Scientist: How does a binder hold a surface where exposed aromatic and aliphatic side chains lie beside positive charges and polar loops? That is the problem at this site on a bacterial BspA family leucine-rich repeat surface protein.

The target sequence is: MKHKPTNVFELKELVRNEKINLGDIDTSNVGSFGLLFQNSTRKDFSGIETWGTSNVTYMVGTFSGAKHFNQDISSWDVSNVFEMSNMFLDADSFNQVVKWLGCS

The starting nanobody is: QVQLQESGGGLVQAGGSLRLSCTASGRTSSIKVMGWFRQAPGKEREFVATVFWDVGITDYADSVKGRFTISRDNAKNTVYLQMNSLKPEDTAVYYCAALSFDGSDSAELEDYWGQGTQVTVSS

Predicted structure:
Amino acid sequence: MKHKPTNVFELKELVRNEKINLGDIDTSNVGSFGLLFQNSTRKDFSGIETWGTSNVTYMVGTFSGAKHFNQDISSWDVSNVFEMSNMFLDADSFNQVVKWLGCS
Amino acid sequence: QVQLQESGGGLVQAGGSLRLSCTASGRTSSIKVMGWFRQAPGKEREFVATVFWDVGITDYADSVKGRFTISRDNAKNTVYLQMNSLKPEDTAVYYCAALSFDGSDSAELEDYWGQGTQVTVSS
């Protein structure tokens, strides 16, 4: 892992840089993904499936408006997430069956 | 389009308490997250705490958990950092930060930073 952010500000800066592969980011110390990819123009989300999410408690709007997002994230541990409304609102390319989405 | 002004820094003895304030002005209705960072001399800026503006969800660095509390007053566009049980290693310039839209709800969030306030904890 090349990057180890500890908060949503640092993580947002990393994911906004499309030259950074998402699989190079160690997210195990980040507690929230709120609005992380909101309206993102990023096209390549490969590696995001490897993110450590067990400490994340909040995912509202994570991919809202992320028009190119269509990565399978069924592997994410969302057991501690208490709010994930609008995660994929206006994510026009999103077409995955995600088993944990029924928990709203 | 968002301006942040910190206040409340100063000199305090170890074991003491201090409360920082940060008031936002400008396009404050677009603020989504506010937080505090700090930078000691010769070190990189480090995360202290964040709060999601609409719902009040907070997050803390491990080094300050149990001693610092972030809170907000949405009506005053102000975020606070209550710092208790202060240690000399908490000495730093403390910066207020915000994630906000820069003009359009269709744009990505941008970060805004205050100018910082000095906190000095003496032994």

Colleague: It has to cover the greasy patches while giving the polar groups partners. The nanobody surrounds target F9 with hydrophobic residues, lays CDR2 against target Y58, and meets target K12, R16 and N39 with CDR3. Numbering runs sequentially along each chain, not by an antibody scheme. All structures and effects on binding here are computed, and none has been measured.

Scientist: The first trial changes F to H at position 52 and E to I at position 110. In CDR2, F52 rests against target V8, S32, G34 and Y58, while E110 in CDR3 forms a salt bridge with target R16. What happens?

Colleague: The pair underperforms badly in silico, leaving no reliable model of the complex. Losing either the hydrophobic ring or the charge pair could be responsible. The starting design remains the current lead.

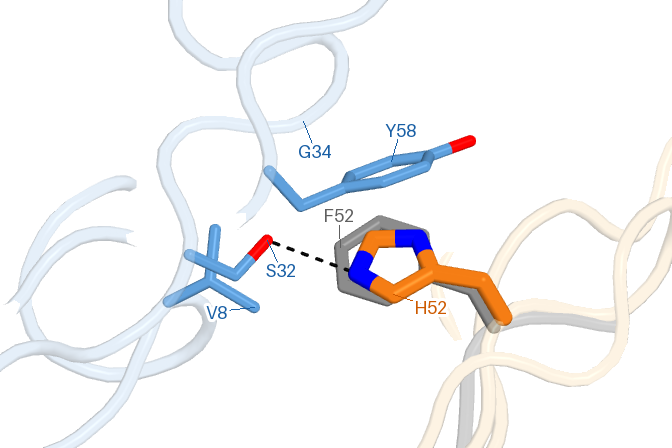
F to H at position 52, with the old side chain gray, the new one orange, and target V8, S32, G34 and Y58 blue. Here and below, any dashes link polar atoms that lie close in one sampled model; the text goes by what most predictions agree on, which may be fewer bonds.

Scientist: What about L to I at position 109 with E to Y at position 110? These CDR3 residues contact target L35 and R16, respectively.

Colleague: That is predicted to be strongly deleterious, and the binder's placement becomes uncertain. The acid facing target R16 is gone again, but the altered branching next door may also matter.

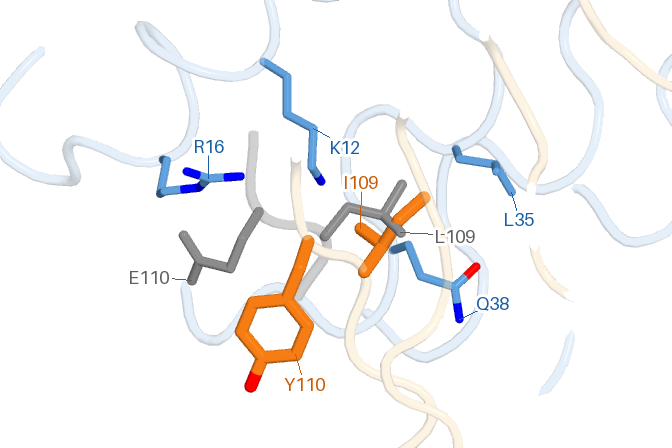
L to I at position 109 and E to Y at position 110, with target K12, R16, L35 and Q38.

Scientist: A97 in CDR3 sits against target F9. How does A to L at position 97 fare?

Colleague: It underperforms the current lead by a wide margin in silico. There is no dependable pose to inspect, but alanine probably fits a space beside the target ring that is too tight for leucine.

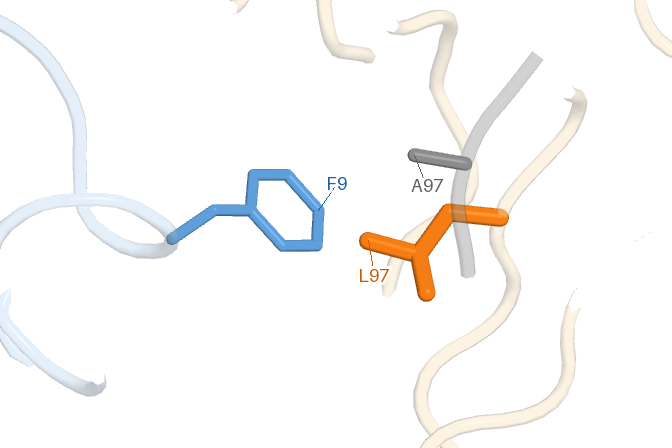
A to L at position 97, beside target F9.

Scientist: Take D to S at position 59 with A to Y at position 98. D59 in CDR2 grazes target T6, G31 and S32, and A98 in CDR3 just reaches target F9.

Colleague: The prediction is strongly deleterious, with no convincing arrangement of the complex. A bulky tyrosine might disturb the base of CDR3, though the serine cannot be cleared of blame.

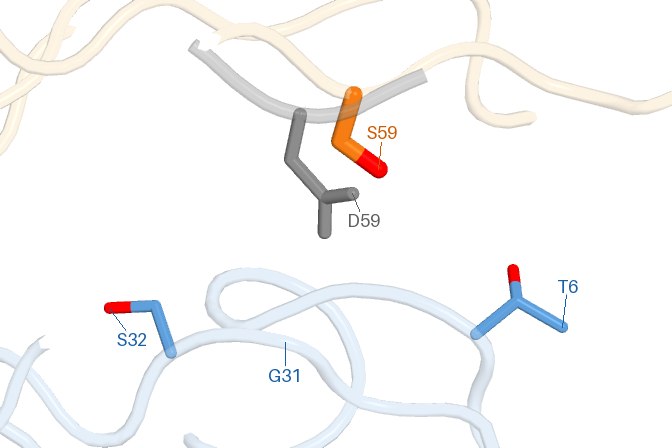
D to S at position 59, near target T6, G31 and S32.

Scientist: And L to W at position 109 alone, replacing the leucine that leans on target L35?

Colleague: Tryptophan underperforms severely in silico. Its contacts cannot be assigned with confidence; plausibly the broad, rigid indole does not fit where leucine does.

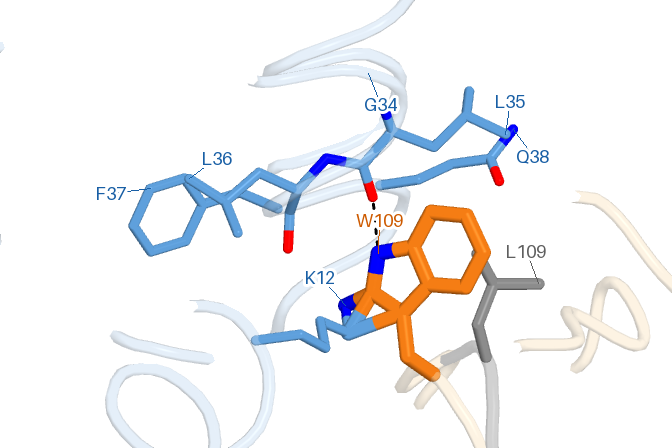
L to W at position 109, with target K12, G34, L35 and Q38.

Scientist: Another trial combines V to L at position 33 with L to Y at position 109. V33 in CDR1 touches target F9, and L109 has its contact with target L35.

Colleague: Together they are predicted to be highly deleterious, and no trustworthy pose emerges. Both enlarge a side chain already touching the target, so crowding at either site is possible.

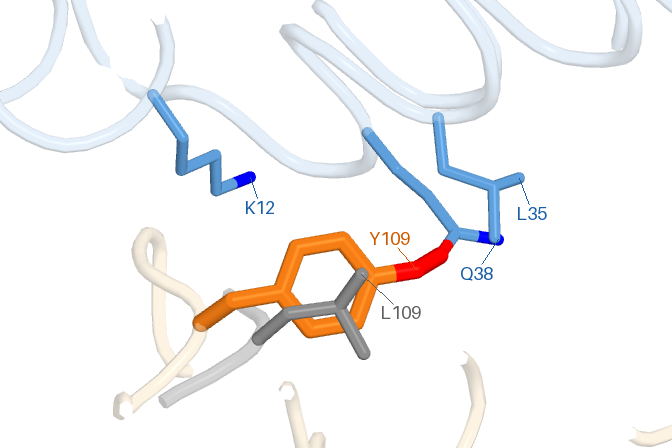
L to Y at position 109, with target K12, L35 and Q38.

Scientist: What of L to R at position 99 with A to S at position 107? In CDR3, L99 lies against target F9, and the A107 backbone hydrogen-bonds to target N39.

Colleague: This design greatly underperforms in silico and has no well-defined binding geometry. I suspect the positive charge placed beside hydrophobic F9 and basic K12 of the target, but the trial does not isolate it.

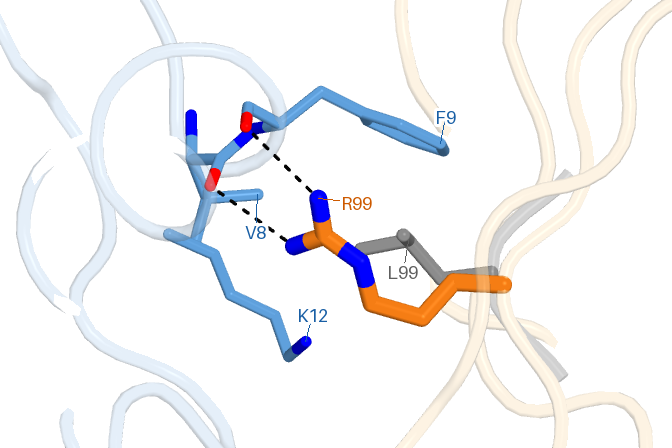
L to R at position 99, near target V8, F9 and K12.

Scientist: Now consider F to Y at position 52 with S to N at position 106. F52 covers target V8, S32, G34 and Y58, whereas S106 in CDR3 only brushes target N39.

Colleague: The pair outperforms the starting design in silico and becomes the current lead. Y52 keeps the ring against target S32, G34 and Y58, and adds hydrogen bonds to S32 and the G34 backbone. N106 still makes little contact. The hydroxyl therefore looks the likelier cause, since it can satisfy polar groups along the target loop without giving up the aromatic ring.

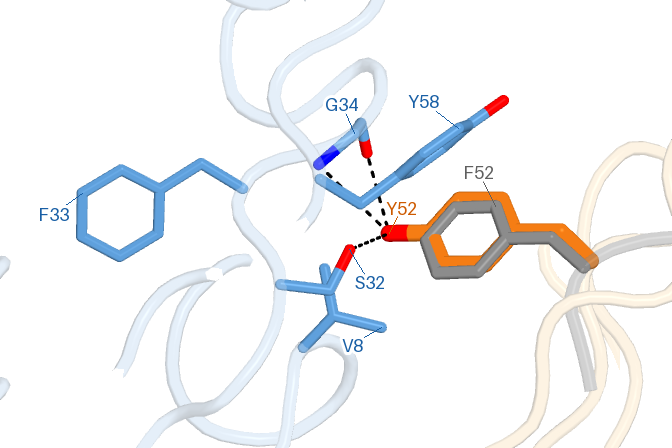
F to Y at position 52, with target V8, S32, F33, G34 and Y58.

Scientist: On that background come V to A at position 33 and I to T at position 57. V33 meets target F9, and I57 in CDR2 meets target Y58. What is the result?

Colleague: A large deleterious effect is predicted. T57 contacts target Y58 and F82, but A33 has no consistent partner. Binder E108 switches its salt bridge from target K12 to R16, and binder D111 approaches the similarly charged target E13. Weaker packing around target F9 may let the interface shift.

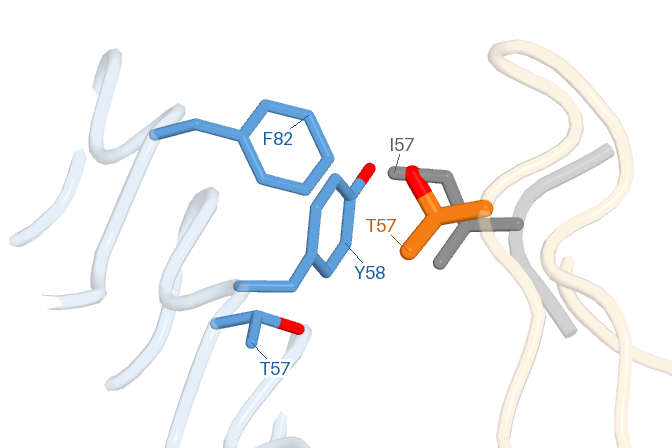
I to T at position 57, near target T57, Y58 and F82.

Scientist: What does L to I at position 109 do by itself? In the current lead, this leucine touches target L35 and its backbone hydrogen-bonds to target R16.

Colleague: It underperforms in silico. Isoleucine keeps both interactions, so the local contacts do not explain the loss. Binder D111 does move near target E13, suggesting that branching close to the backbone may nudge the loop unfavorably.

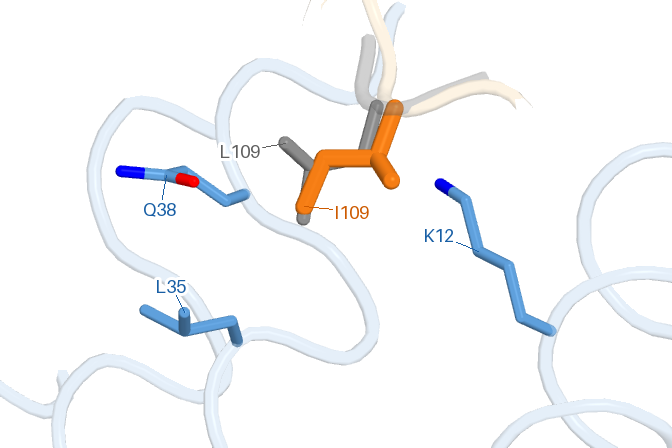
L to I at position 109, with target K12, L35 and Q38.

Scientist: Suppose the changes are A to W at position 97 and L to W at position 99, where both residues contact target F9.

Colleague: They are predicted to be very deleterious, and the binder cannot be placed reliably. Aromatic rings can pack well together, but two indoles probably overfill this space.

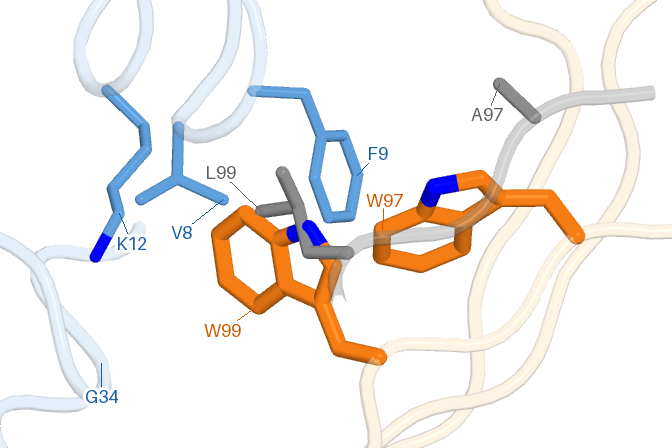
A to W at position 97 and L to W at position 99, with target V8, F9, K12 and G34.

Scientist: How about L to N at position 109, given leucine's contact with target L35 and backbone bond to target R16?

Colleague: Asparagine underperforms heavily in silico. The backbone bond survives, but the packing against target L35 disappears. So do the bonds from binder D105 and A107 to target N39, and the salt bridge from binder E108 to target K12. The leucine seems to anchor this whole stretch of CDR3.

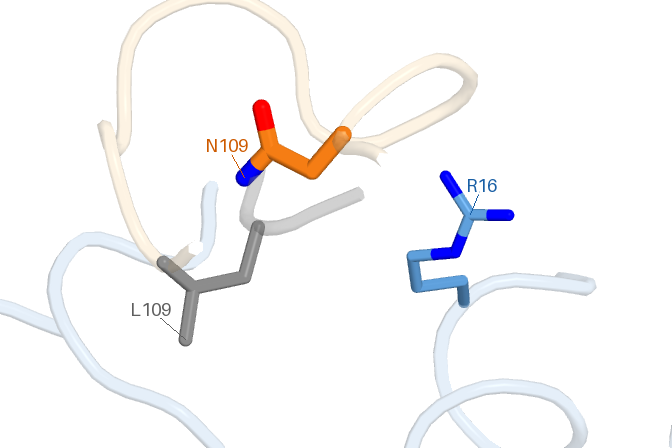
L to N at position 109 near target R16, with the old binder superimposed on the new pose.

Scientist: And V to A at position 33 alone, at the valine adjoining target F9?

Colleague: That is predicted to be sharply deleterious. Alanine scarcely reaches the ring, and binder E108 again trades target K12 for R16. Removing two methyl groups probably leaves a gap, and this could account for the earlier loss without any help from T57.

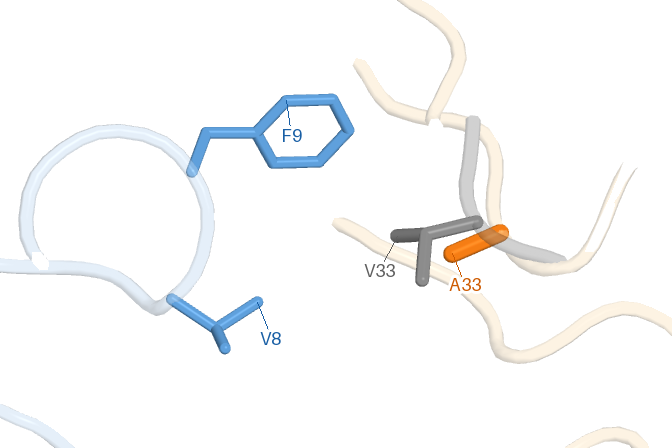
V to A at position 33, beside target V8 and F9.

Scientist: Next is F to L at position 101 with E to D at position 108, both in CDR3. F101 skims target N39. E108 pairs with target K12, lies against R16 and S40, and hydrogen-bonds to the T41 backbone.

Colleague: The combination underperforms in silico. L101 lightly touches target Q38. D108 forms salt bridges with target K12 and R16 but lacks the S40 and T41 contacts, and binder D105 loses its bond to target N39. Glutamate's reach may matter as well as its charge, although L101 could contribute.

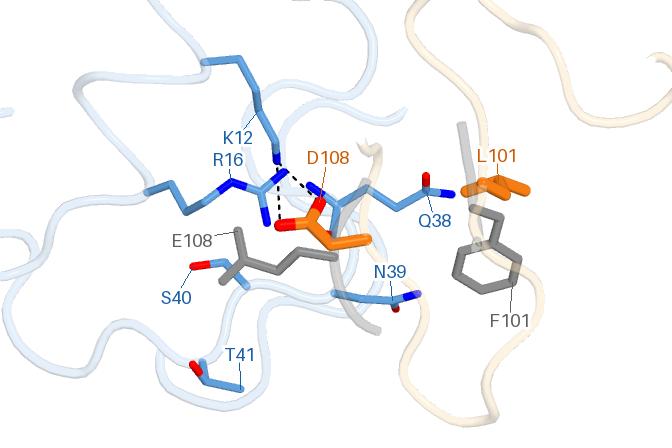
F to L at position 101 and E to D at position 108, with target K12, R16, Q38, N39, S40 and T41.

Scientist: What follows from V to M at position 55 with A to S at position 107? V55 in CDR2 rests on target Y58, and A107 has its backbone bond to target N39.

Colleague: This is predicted to be beneficial, and both changes join the current lead. M55 and S107 keep those same contacts, so neither offers an obvious explanation; flexible methionine might fit the target ring more closely. The tolerance of serine here also points toward R99 as the problem in their earlier pairing.

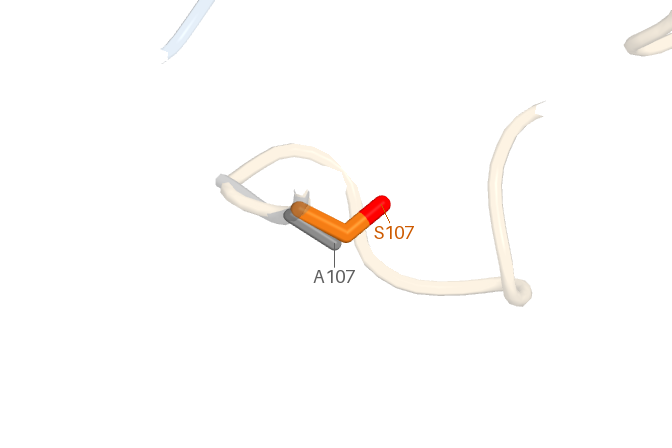
A to S at position 107, with no target residue near enough to be shown.

Scientist: D111 in CDR3 makes only glancing contact with target F9 and R16. What does D to N at position 111 do?

Colleague: It is predicted to be essentially neutral and is not kept. N111 grazes target F9, K12 and E13, while binder E108 gains packing against target K12 and loses its bond to the T41 backbone. This peripheral charge appears to matter little in the current lead.

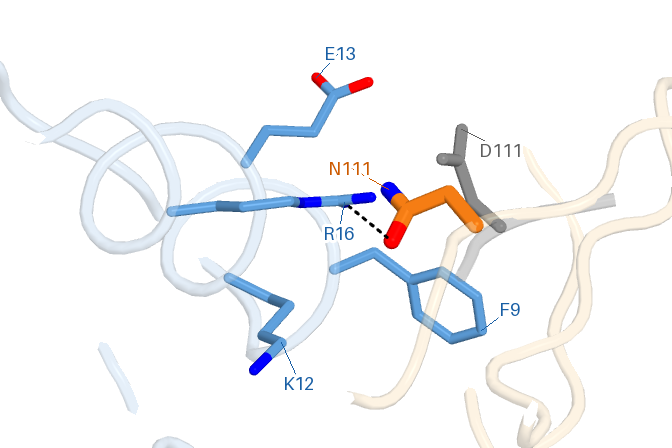
D to N at position 111, near target F9, K12, E13 and R16.

Scientist: Then E to Y at position 108? Here the glutamate bridges to target K12, touches S40 and bonds to the T41 backbone.

Colleague: In silico, it underperforms. Tyrosine lies against target R16 in place of those interactions, binder D105 loses its bond to target N39, and binder D111 nears target E13. Ring packing apparently cannot replace the carboxylate's polar network.

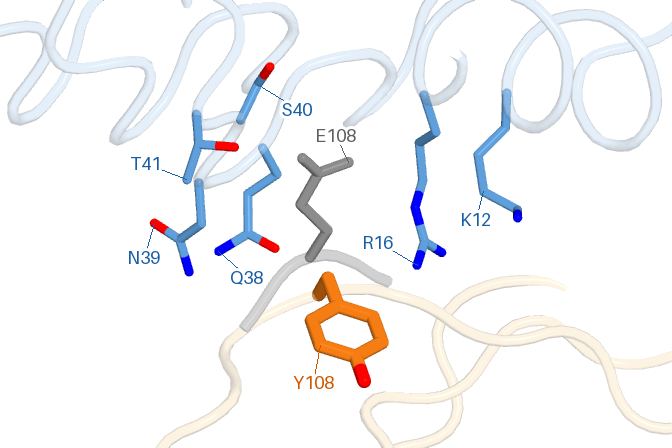
E to Y at position 108, with target K12, R16, N39, S40 and T41.

Scientist: What about Y to F at position 52? The tyrosine contacts target S32, G34 and Y58, with hydrogen bonds to the first two.

Colleague: The reversal is predicted to be deleterious, so tyrosine stays. Phenylalanine still covers those residues and target V8, but makes neither hydrogen bond. This isolates the hydroxyl and supports the inference that its bonds help.

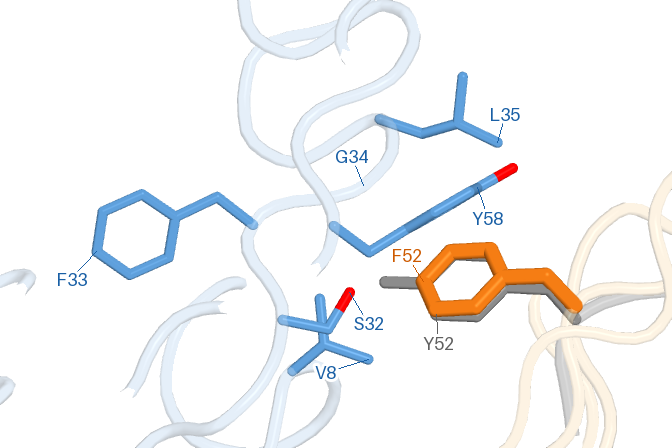
Y to F at position 52, with target V8, S32, G34, L35 and Y58.

Scientist: How does D to M at position 59 fare? That aspartate hardly reaches target T6 and G31.

Colleague: Methionine outperforms the current lead in silico and is carried forward. It settles against target G31 and S32. A longer, uncharged side chain can probably cover this loop without the cost of stripping water from a carboxylate.

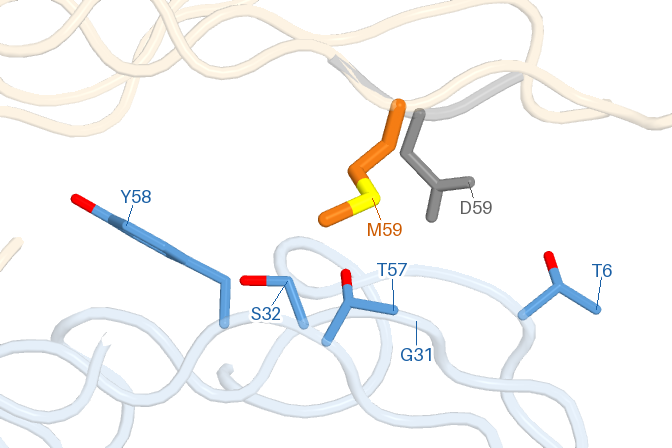
D to M at position 59, with target T6, G31, S32, T57 and Y58.

Scientist: Which design is best overall?

Colleague: The one carrying Y52, M55, M59, N106 and S107, which far outperforms the starting nanobody in silico and has a confidently predicted interface.

Its sequence is: QVQLQESGGGLVQAGGSLRLSCTASGRTSSIKVMGWFRQAPGKEREFVATVYWDMGITMYADSVKGRFTISRDNAKNTVYLQMNSLKPEDTAVYYCAALSFDGSDNSELEDYWGQGTQVTVSS

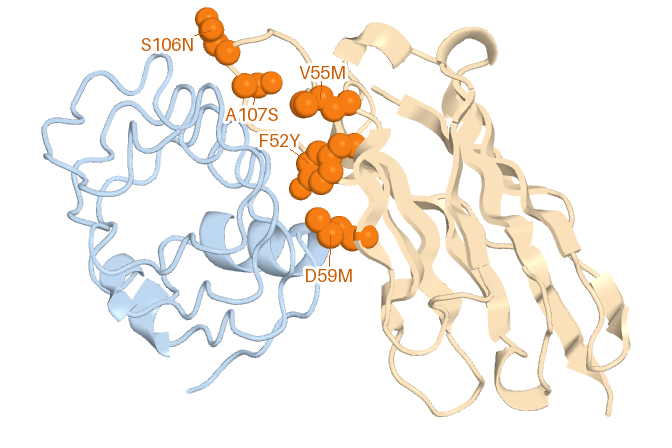
The whole final complex, with the target pale blue, the binder pale orange, and side chains that differ from the start as orange spheres.

Scientist: So what does this target want from a binder?

Colleague: The predictions favor a closely fitted pocket around target F9, built from binder V33, F37, T50, A97 and L99. Size counts both ways there: avoid shrinking position 33 or enlarging position 97. Large aromatics or a positive charge nearby also look unfavorable, though they appear only in paired changes.

In CDR2, they favor tyrosine at 52 for packing and hydrogen bonding to target S32 and G34, with methionine at 59 against the same loop. Hydrophobic residues at 55 and 57 cover target Y58, although their separate contributions are unresolved.

In CDR3, they favor leucine at 109 against target L35 over bulkier, polar or differently branched replacements, and glutamate at 108 to reach target K12, R16 and T41. The backbone bonds from 105 and 107 to target N39 seem worth preserving, as does the salt bridge from binder E110 to target R16, though no trial isolates either.